Side-chain edits in a minibinder for the potassium-transporting ATPase B chain

The target was the potassium-transporting ATPase B chain.

Target sequence, which may be one domain of the protein: MKYDVSEVGEIEINTIVFDLNGTLQVQGSIPEGVRERLAKLRELGFSLVFFTGDARGNAHEIAEELGIEFRKCVNGAEKEAAMSDFDKETTAAIGNARIDIGTFRNAKLAIGTLQAEGIHTGILKHIDVLVPSINDALDFFLDEAAFKATMRT

Starting minibinder sequence: SKVREAQKTKAFKKEFKKFKKEFKKYAKRQGFKPSDSYEKEMILLLQFALKYGARMSKEAEEAGASEDEIEATEILAMALLLGMREELRRRAAQ

The predicted pose of the binder on its target:
């Protein structure tokens, strides 16, 4: 899907990588509306993957509930290394403001979700879009994708 | 925190007035209407704040700012964003 992103220009995204904790899952719960939005993104043809340390050993259950794949990454270096499995030019990364800067640098589009506390102020120069919630981040791809698909035909 | 301390400074108060004026113009250019939702305004604020903060950092770098001065600039940019977010939250609560 092609997007016109302010200050980034026109980009094509077919893969979205998420951090799990603080992003797709907040305090052990998947926020309302996340599953429905992920299903719509899959229907549009996106490849969707989350990164997790899997400390509780339930990553496969979370992946099944969300309907997307995961990669086990126990630290920022493993997350950065896992990014090499994706085509940087067509990959977006979505995480909270505490996500590793190395992950954002290895994506074409970096989207940060704002948290109440614990924001690293140095991360702001490494993200292209800042949104209030995970659902706002997902809606960015859903609204832009639908609009661009309509306008092309 | 460093962000809350920054919000007490003269530099913040002056820059925040400028920030608010420019955000209002930016939102208008993006088609924002007073009847639009708080959620839509919040998204616009975050997009604007990234651009504003990037400009501040770039200007500081071009002026030869030290690493400490660049960090202070980034803290100020975050302070402006969070200050405006709080104003939007207060409006939405009324």
């Amino acid at each position: 899907m092609k997007y016109d992103v302010s200050e980034v220009g026109e980009i094509e995204i077919n893969t979205i990588v998420f951090d799990l904790n603080g992003t797709l899952q907040v305090q052990g719960s998947i926020p309302e509306g996340v599953r429905e939005r992920l299903a719509k993104l899959r229907e549009l043809g996106f490849s969707l993957v989350f990164f997790t340390g899997d400390a509780r050993g339930n990553a496969h259950e979370i992946a099944e509930e969300l309907g997307i794949e995961f990669r086990k990454c126990v630290n920022g270096a493993e997350k950065e290394a896992a990014m090499s499995d994706f085509d940087k030019e067509t990959t977006a990364a979505i995480g909270n403001a505490r996500i590793d800067i190395g992950t954002f640098r290895n994506a074409k589009l970096a989207i940060g979700t704002l948290q109440a506390e614990g924001i690293h102020t140095g991360i702001l120069k490494h993200i292209d879009v800042l949104v209030p919630s995970i659902n706002d981040a997902l809606d960015f791809f859903l609204d832009e994708a639908a609009f661009k698909a309509t306008m092309r035909t | 925190s460093k962000v809350r301390e920054a919000q007490k400074t003269k530099a913040f108060k002056k820059e925040f007035k400028k920030f608010k004026k420019e955000f209002k113009k930016y939102a208008k250019r993006q088609g924002f209407k007073p009847s639009d939702s708080y959620e839509k305004e919040m998204i616009l604020l975050l997009q604007f704040a990234l651009k504003y903060g990037a400009r501040m950092s770039k200007e500081a770098e071009e002026a030869g700012a030290s690493e400490d001065e660049i960090e202070a600039t980034e803290i100020l940019a975050m302070a402006l964003l969070l200050g405006m977010r709080e104003e939007l939250r207060r409006r939405a609560a009324q």

All structures and binding outcomes here were computed, and none was checked by experiment.

The first candidate carried the edit I43R and was predicted to bind more tightly than the starting design. Ile43, on the binder's third helix, had only grazed the target's Pro132 and Asp136. Arg43 lay against both and formed a salt bridge with Asp136. Arginine probably suited the site because its long stem could rest on the proline ring while its charged tip reached the carboxylate. This candidate became the template, the best design so far and the base for further edits.

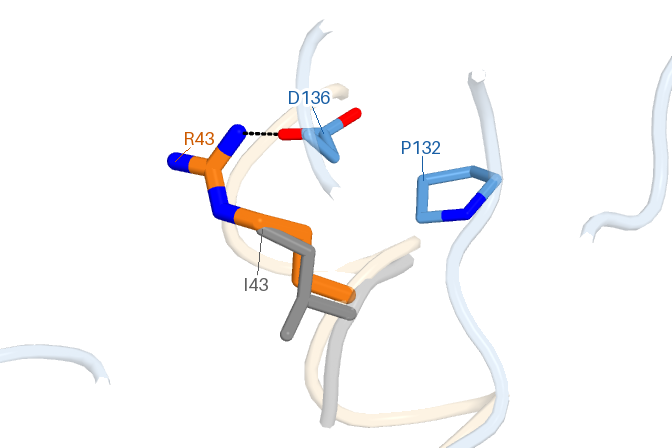
The I43R edit beside target Pro132 and Asp136, with the old side chain in gray, the new one in orange and target residues in blue. The close-ups each come from a single predicted structure, whose polar contacts are dashed; some don't hold up in repeat predictions, and the text doesn't count them.

The edit L50G, also on helix 3, was strongly disfavored by the calculation. In the template, Leu50 nestled among the target's Leu124, Ile127 and Val129; with glycine there, the binder could not be placed reliably. Glycine has no side chain to cover such a hydrophobic patch and also tends to destabilize helices, so either effect may have contributed. Leucine was retained.

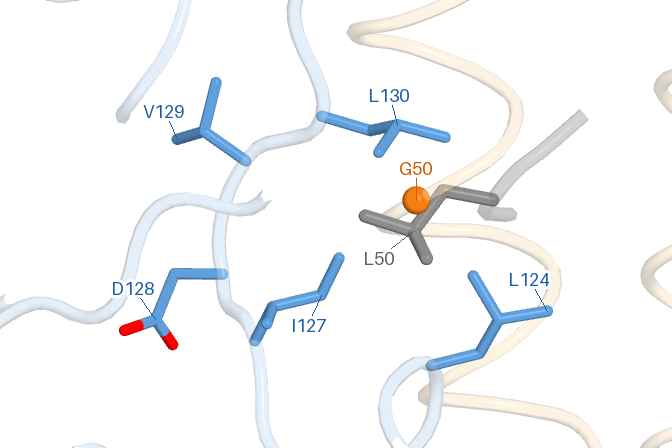
The L50G edit with target Leu124, Ile127, Asp128, Val129 and Leu130.

With L46I, the binder was far less likely to bind, by the model. Leu46 sat one helical turn from Leu50 and contacted the target's Leu114, Leu130, Val131 and Pro132, a largely strand-borne hydrophobic surface. The isoleucine candidate gave no trustworthy complex and was dropped. Isoleucine matches leucine in size but branches next to the backbone, which suggested that shape mattered here as well as hydrophobicity.

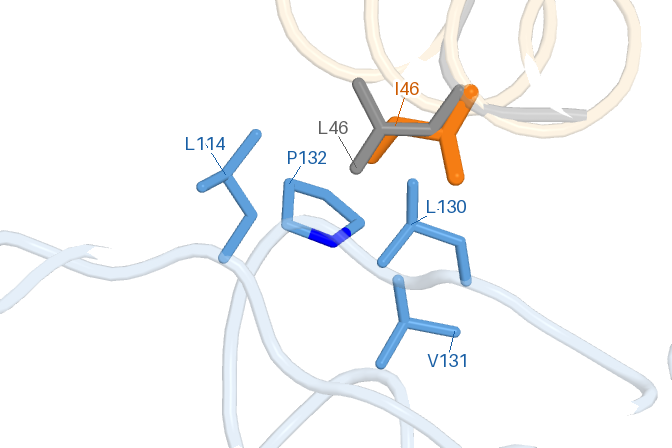
The L46I candidate laid onto the template's pose, with target Leu114, Leu130, Val131 and Pro132.

On the binder's fourth helix, R85Q produced a predicted loss. Arg85 had leaned on the target's Leu114, which the shorter glutamine scarcely reached. Contacts also disappeared between binder Arg43 and target Pro132, and between binder Leu81 and target Leu114. The arginine, which was kept, seemed to contribute through its length, since it had no salt bridge to the target.

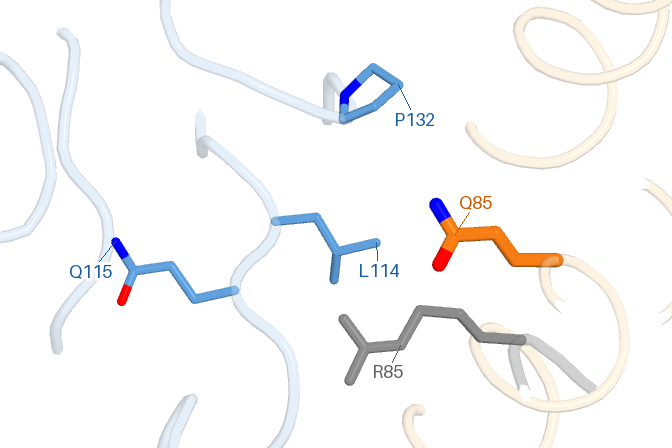
The R85Q edit near target Leu114, Gln115 and Pro132.

The E74L candidate underperformed the template in silico. Glu74, on helix 4, had formed a salt bridge with the target's Lys125, whereas leucine made only glancing contact with that lysine and the neighboring Thr121 and Leu124. In this template, a charge pair had apparently been given up for too little hydrophobic contact, and the edit was set aside.

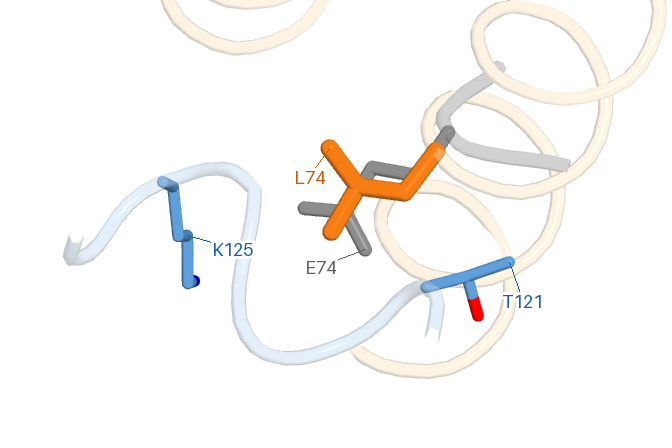
The E74L edit beside target Thr121 and Lys125.

A candidate bearing L50K was predicted to bind more weakly and was not carried forward. Lys50 made a hydrogen bond to the backbone of target Ile127 and lay along Ile127 and Asp128, but it lacked leucine's contacts with target Leu124 and Val129. The new polar bond presumably did not repay the lost hydrophobic cover, although lysine cost less than glycine had.

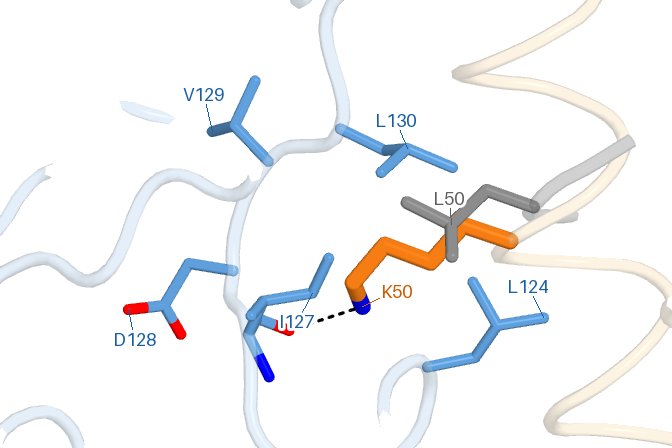
The L50K edit with target Leu124 and the stretch from Ile127 to Leu130.

The calculation disfavored the charge reversal E74K. The salt bridge to target Lys125 was gone, Lys74 hydrogen-bonded to the backbone of target Leu124 and Ile127, and the binder sat in a different pose. Placing one lysine near another may have encouraged the shift, but with the whole pose altered, the loss could not be assigned to a single contact. The template kept Glu74.

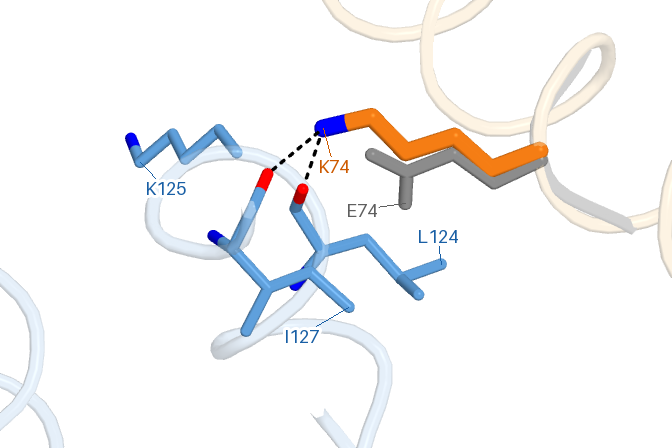
The E74K edit with the old binder laid onto the new pose, showing target Leu124, Lys125 and Ile127.

The edit L46V left the binder less likely to bind, by the model, and was not adopted. Valine preserved the contacts with target Leu130, Val131 and Pro132 but fell short of Leu114, a plausible source of the loss. Like isoleucine, it branches close to the backbone and is less suited to a helix than leucine. The contacts did not explain why it fared better than isoleucine.

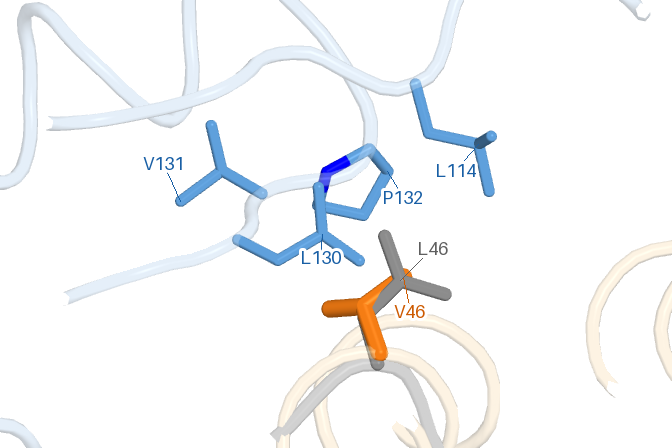
The L46V edit facing target Leu114, Leu130, Val131 and Pro132.

At the same position, L46R brought a large predicted loss. Where leucine had covered target Leu114 and the run from Leu130 to Pro132, arginine yielded no dependable binding arrangement, and the template stood. Burying a charge against nonpolar side chains is costly and was the likely difficulty. Arginine had been favored only a turn away, at binder position 43, but there it paired with an aspartate.

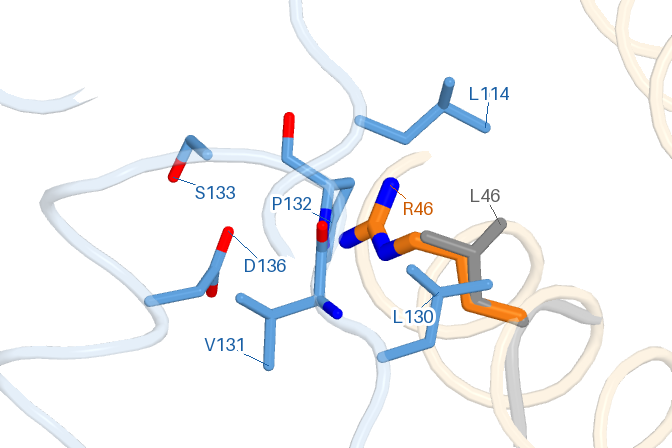
The L46R candidate laid onto the template's pose, with target Leu114, Leu130 to Ser133, and Asp136.

The next candidate, L82F on helix 4, underperformed in silico. Leu82 had brushed target Leu114, and Phe82 instead brushed target Ile119, while binder Leu50 gained a contact with target Leu130. The larger ring thus found no firm seat on the target, but these small changes did not account for the loss. The edit was discarded.

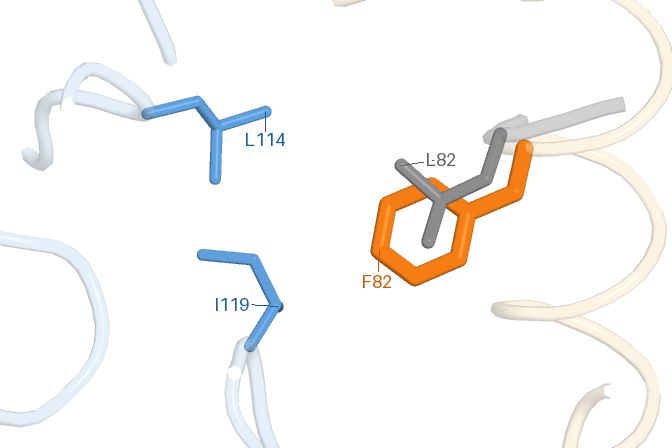
The L82F edit near target Leu114 and Ile119.

With L46W, the binder was predicted to bind far more weakly. The calculation could not settle on a complex, so there were no new contacts to compare with those of leucine on target Leu114, Leu130, Val131 and Pro132. Tryptophan's double ring may have been too bulky for the space between the helix and this surface. The template was unchanged.

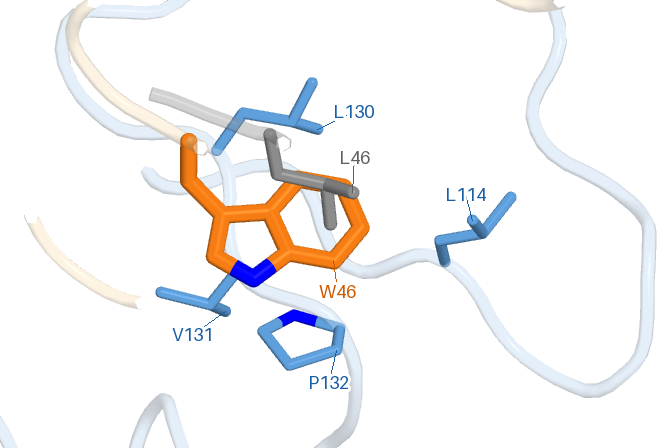
The L46W edit with target Leu114, Leu130, Val131 and Pro132.

The L46F candidate was favored by the calculation and became the template. Phe46 met the same target residues as leucine had: Leu114, Leu130, Val131 and Pro132. Nearby, binder Leu50 gained target Leu130 and lost Leu124. The salt bridge from binder Glu74 to target Lys125 lapsed, as did the contact from binder Leu81 to target Leu114. These changes alone did not explain the gain. One reading was that a single flat ring covered the patch more fully than leucine, without the bulk of tryptophan or the early branching of isoleucine and valine.

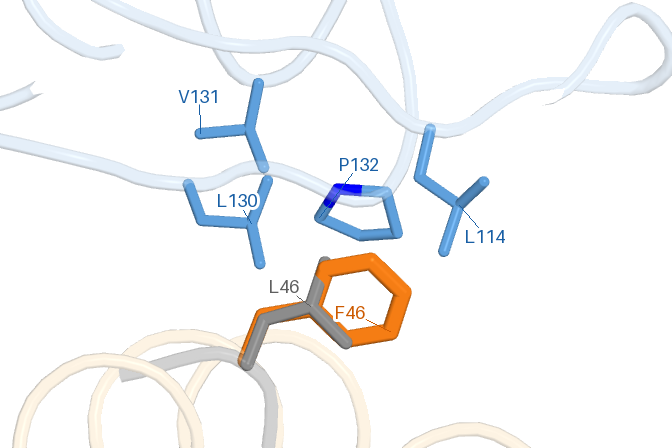
The L46F edit against target Leu114, Leu130, Val131 and Pro132.

Adding A54K to this template gave a predicted gain. Ala54, farther along helix 3, had made no lasting contact with the target, whereas lysine reached the backbone of target Ile127 and formed a hydrogen bond. Binder Leu50 also recovered target Leu124, and Glu74 regained its salt bridge. Lysine at position 50 had bonded to the same loop residue at the expense of a hydrophobic side chain; from position 54 it probably helped because that leucine stayed in place. The template now held I43R, L46F and A54K.

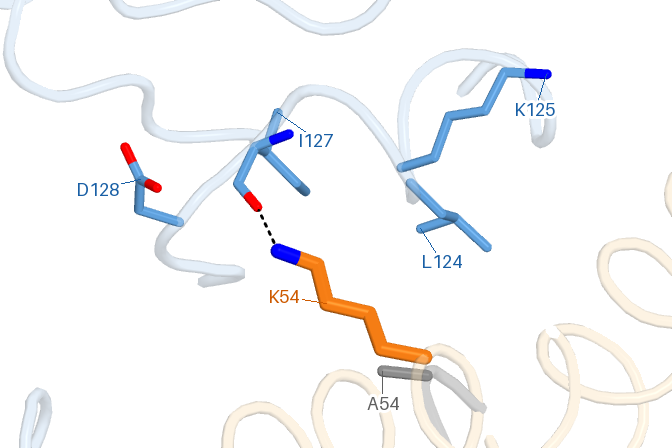
The A54K edit beside target Leu124, Lys125, Ile127 and Asp128.

The Q47N candidate was about as likely to bind as the template, by the model. Gln47, on helix 3, had lightly touched target Leu130, and asparagine touched Val129 and Leu130 just as lightly. Shortening an amide side chain so loosely engaged seemed to matter little, and glutamine stayed.

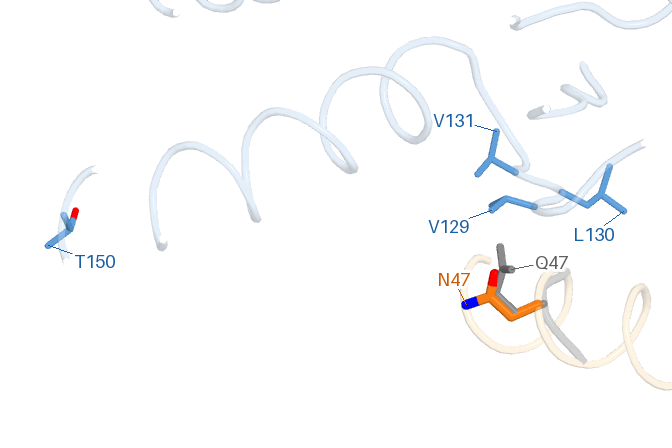
The Q47N edit with target Val129, Leu130, Val131 and Thr150.

On the binder's first helix, R4E left predicted binding essentially unchanged and was not kept. Neither arginine nor glutamate had any persistent contact with the target, which probably explained the indifference to charge. The salt bridge between binder Glu74 and target Lys125 was absent in this candidate, at no evident cost.

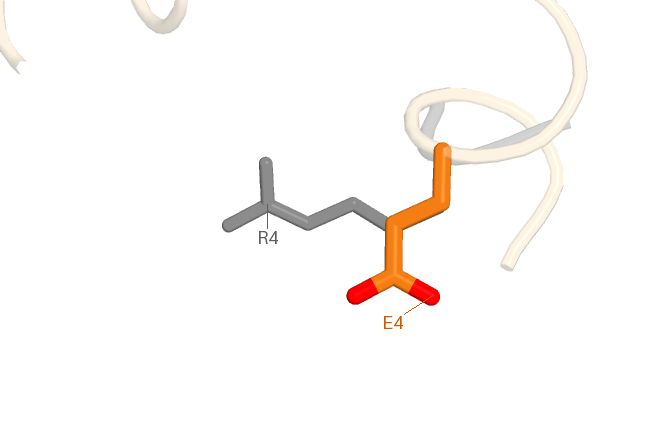
The R4E edit, with no target residue close enough to be drawn.

The calculation neither favored nor disfavored L82M. Leucine's faint contact with target Leu114 gave way to a methionine with no stable partner on the target, so that contact appeared dispensable. The position tolerated a flexible chain better than it had tolerated phenylalanine in the earlier template, but Leu82 remained.

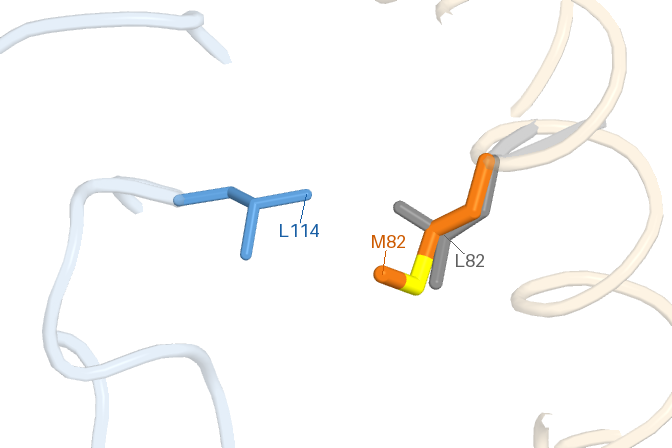
The L82M edit near target Leu114.

The edit E74L was then made on the template containing Phe46 and Lys54, and it performed about equally in silico. Leu74 gave up the salt bridge but rested against target Leu124 and Lys125, while binder Arg43 lost its contact with target Pro132. The firmer packing of the leucine may have offset the missing charge pair. Glutamate was retained, yet the same edit had been a predicted loss earlier, a sign that its effect depended on the surrounding design.

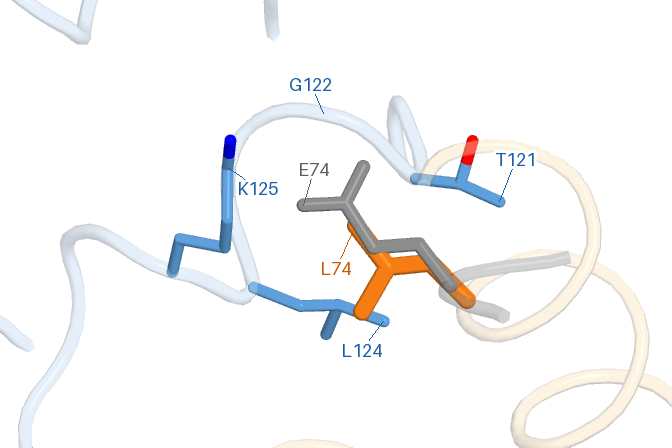
The E74L edit with target Thr121, Gly122, Leu124 and Lys125.

A candidate with M78F was predicted to bind about as tightly as the template. Met78, on helix 4, had lain across target Ile119, Thr121 and Leu124, and phenylalanine kept Ile119 and Leu124. Binder Gln47 gained a hydrogen bond to target Thr150, and binder Glu74 exchanged its salt bridge for contact with target Leu124. The gains and losses apparently balanced, and methionine stayed.

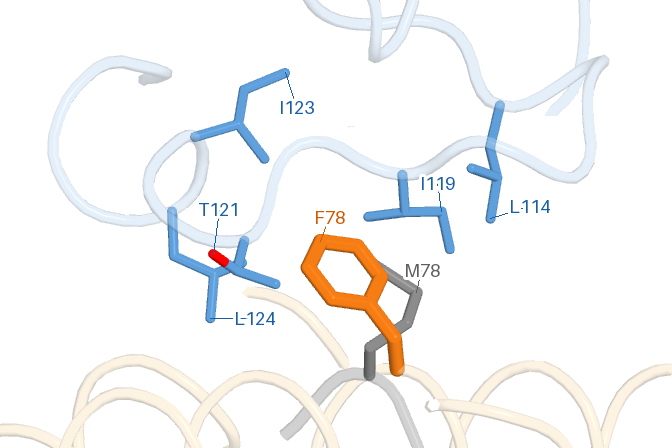
The M78F edit among target Leu114, Ile119, Thr121, Ile123 and Leu124.

The best design overall combined I43R, L46F and A54K. It was far more likely to bind than the starting design, by the model, and its interface was predicted with confidence.

Final minibinder sequence: SKVREAQKTKAFKKEFKKFKKEFKKYAKRQGFKPSDSYEKEMRLLFQFALKYGKRMSKEAEEAGASEDEIEATEILAMALLLGMREELRRRAAQ

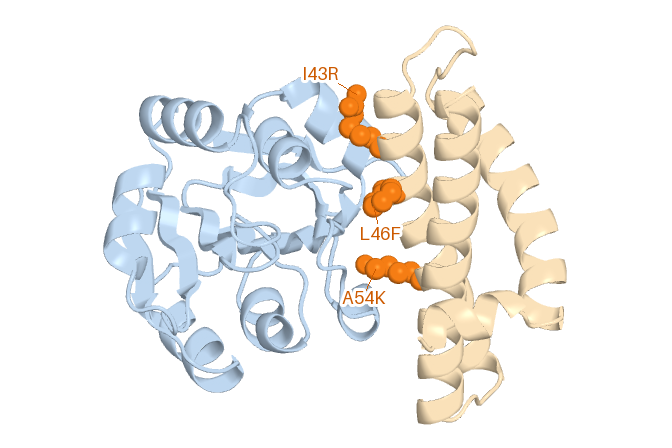
The whole final complex, with the target in pale blue, the binder in pale orange and the side chains that differ from the start as orange spheres.

Against this target, the predictions favored a hydrophobic center on binder helix 3, flanked by long, positively charged side chains. Position 46 did best with phenylalanine, followed by leucine, over target Leu114, Leu130, Val131 and Pro132. Position 50 favored leucine against target Leu124, Ile127, Val129 and Leu130. On one flank, binder Arg43 paired with target Asp136, next to the unedited Met42 on target Pro132; on the other, binder Lys54 bonded to the backbone of target Ile127.

On helix 4, the calculation accepted methionine or phenylalanine at position 78, over target Ile119 and Leu124. Glutamate was the safest choice at position 74, opposite target Lys125, although its salt bridge was not essential and leucine matched it in the final template. The predictions argued most strongly against isoleucine, arginine or tryptophan at binder position 46 and glycine at position 50. They also disfavored valine at 46, lysine at 50 or 74, phenylalanine at 82 and glutamine in place of arginine at 85.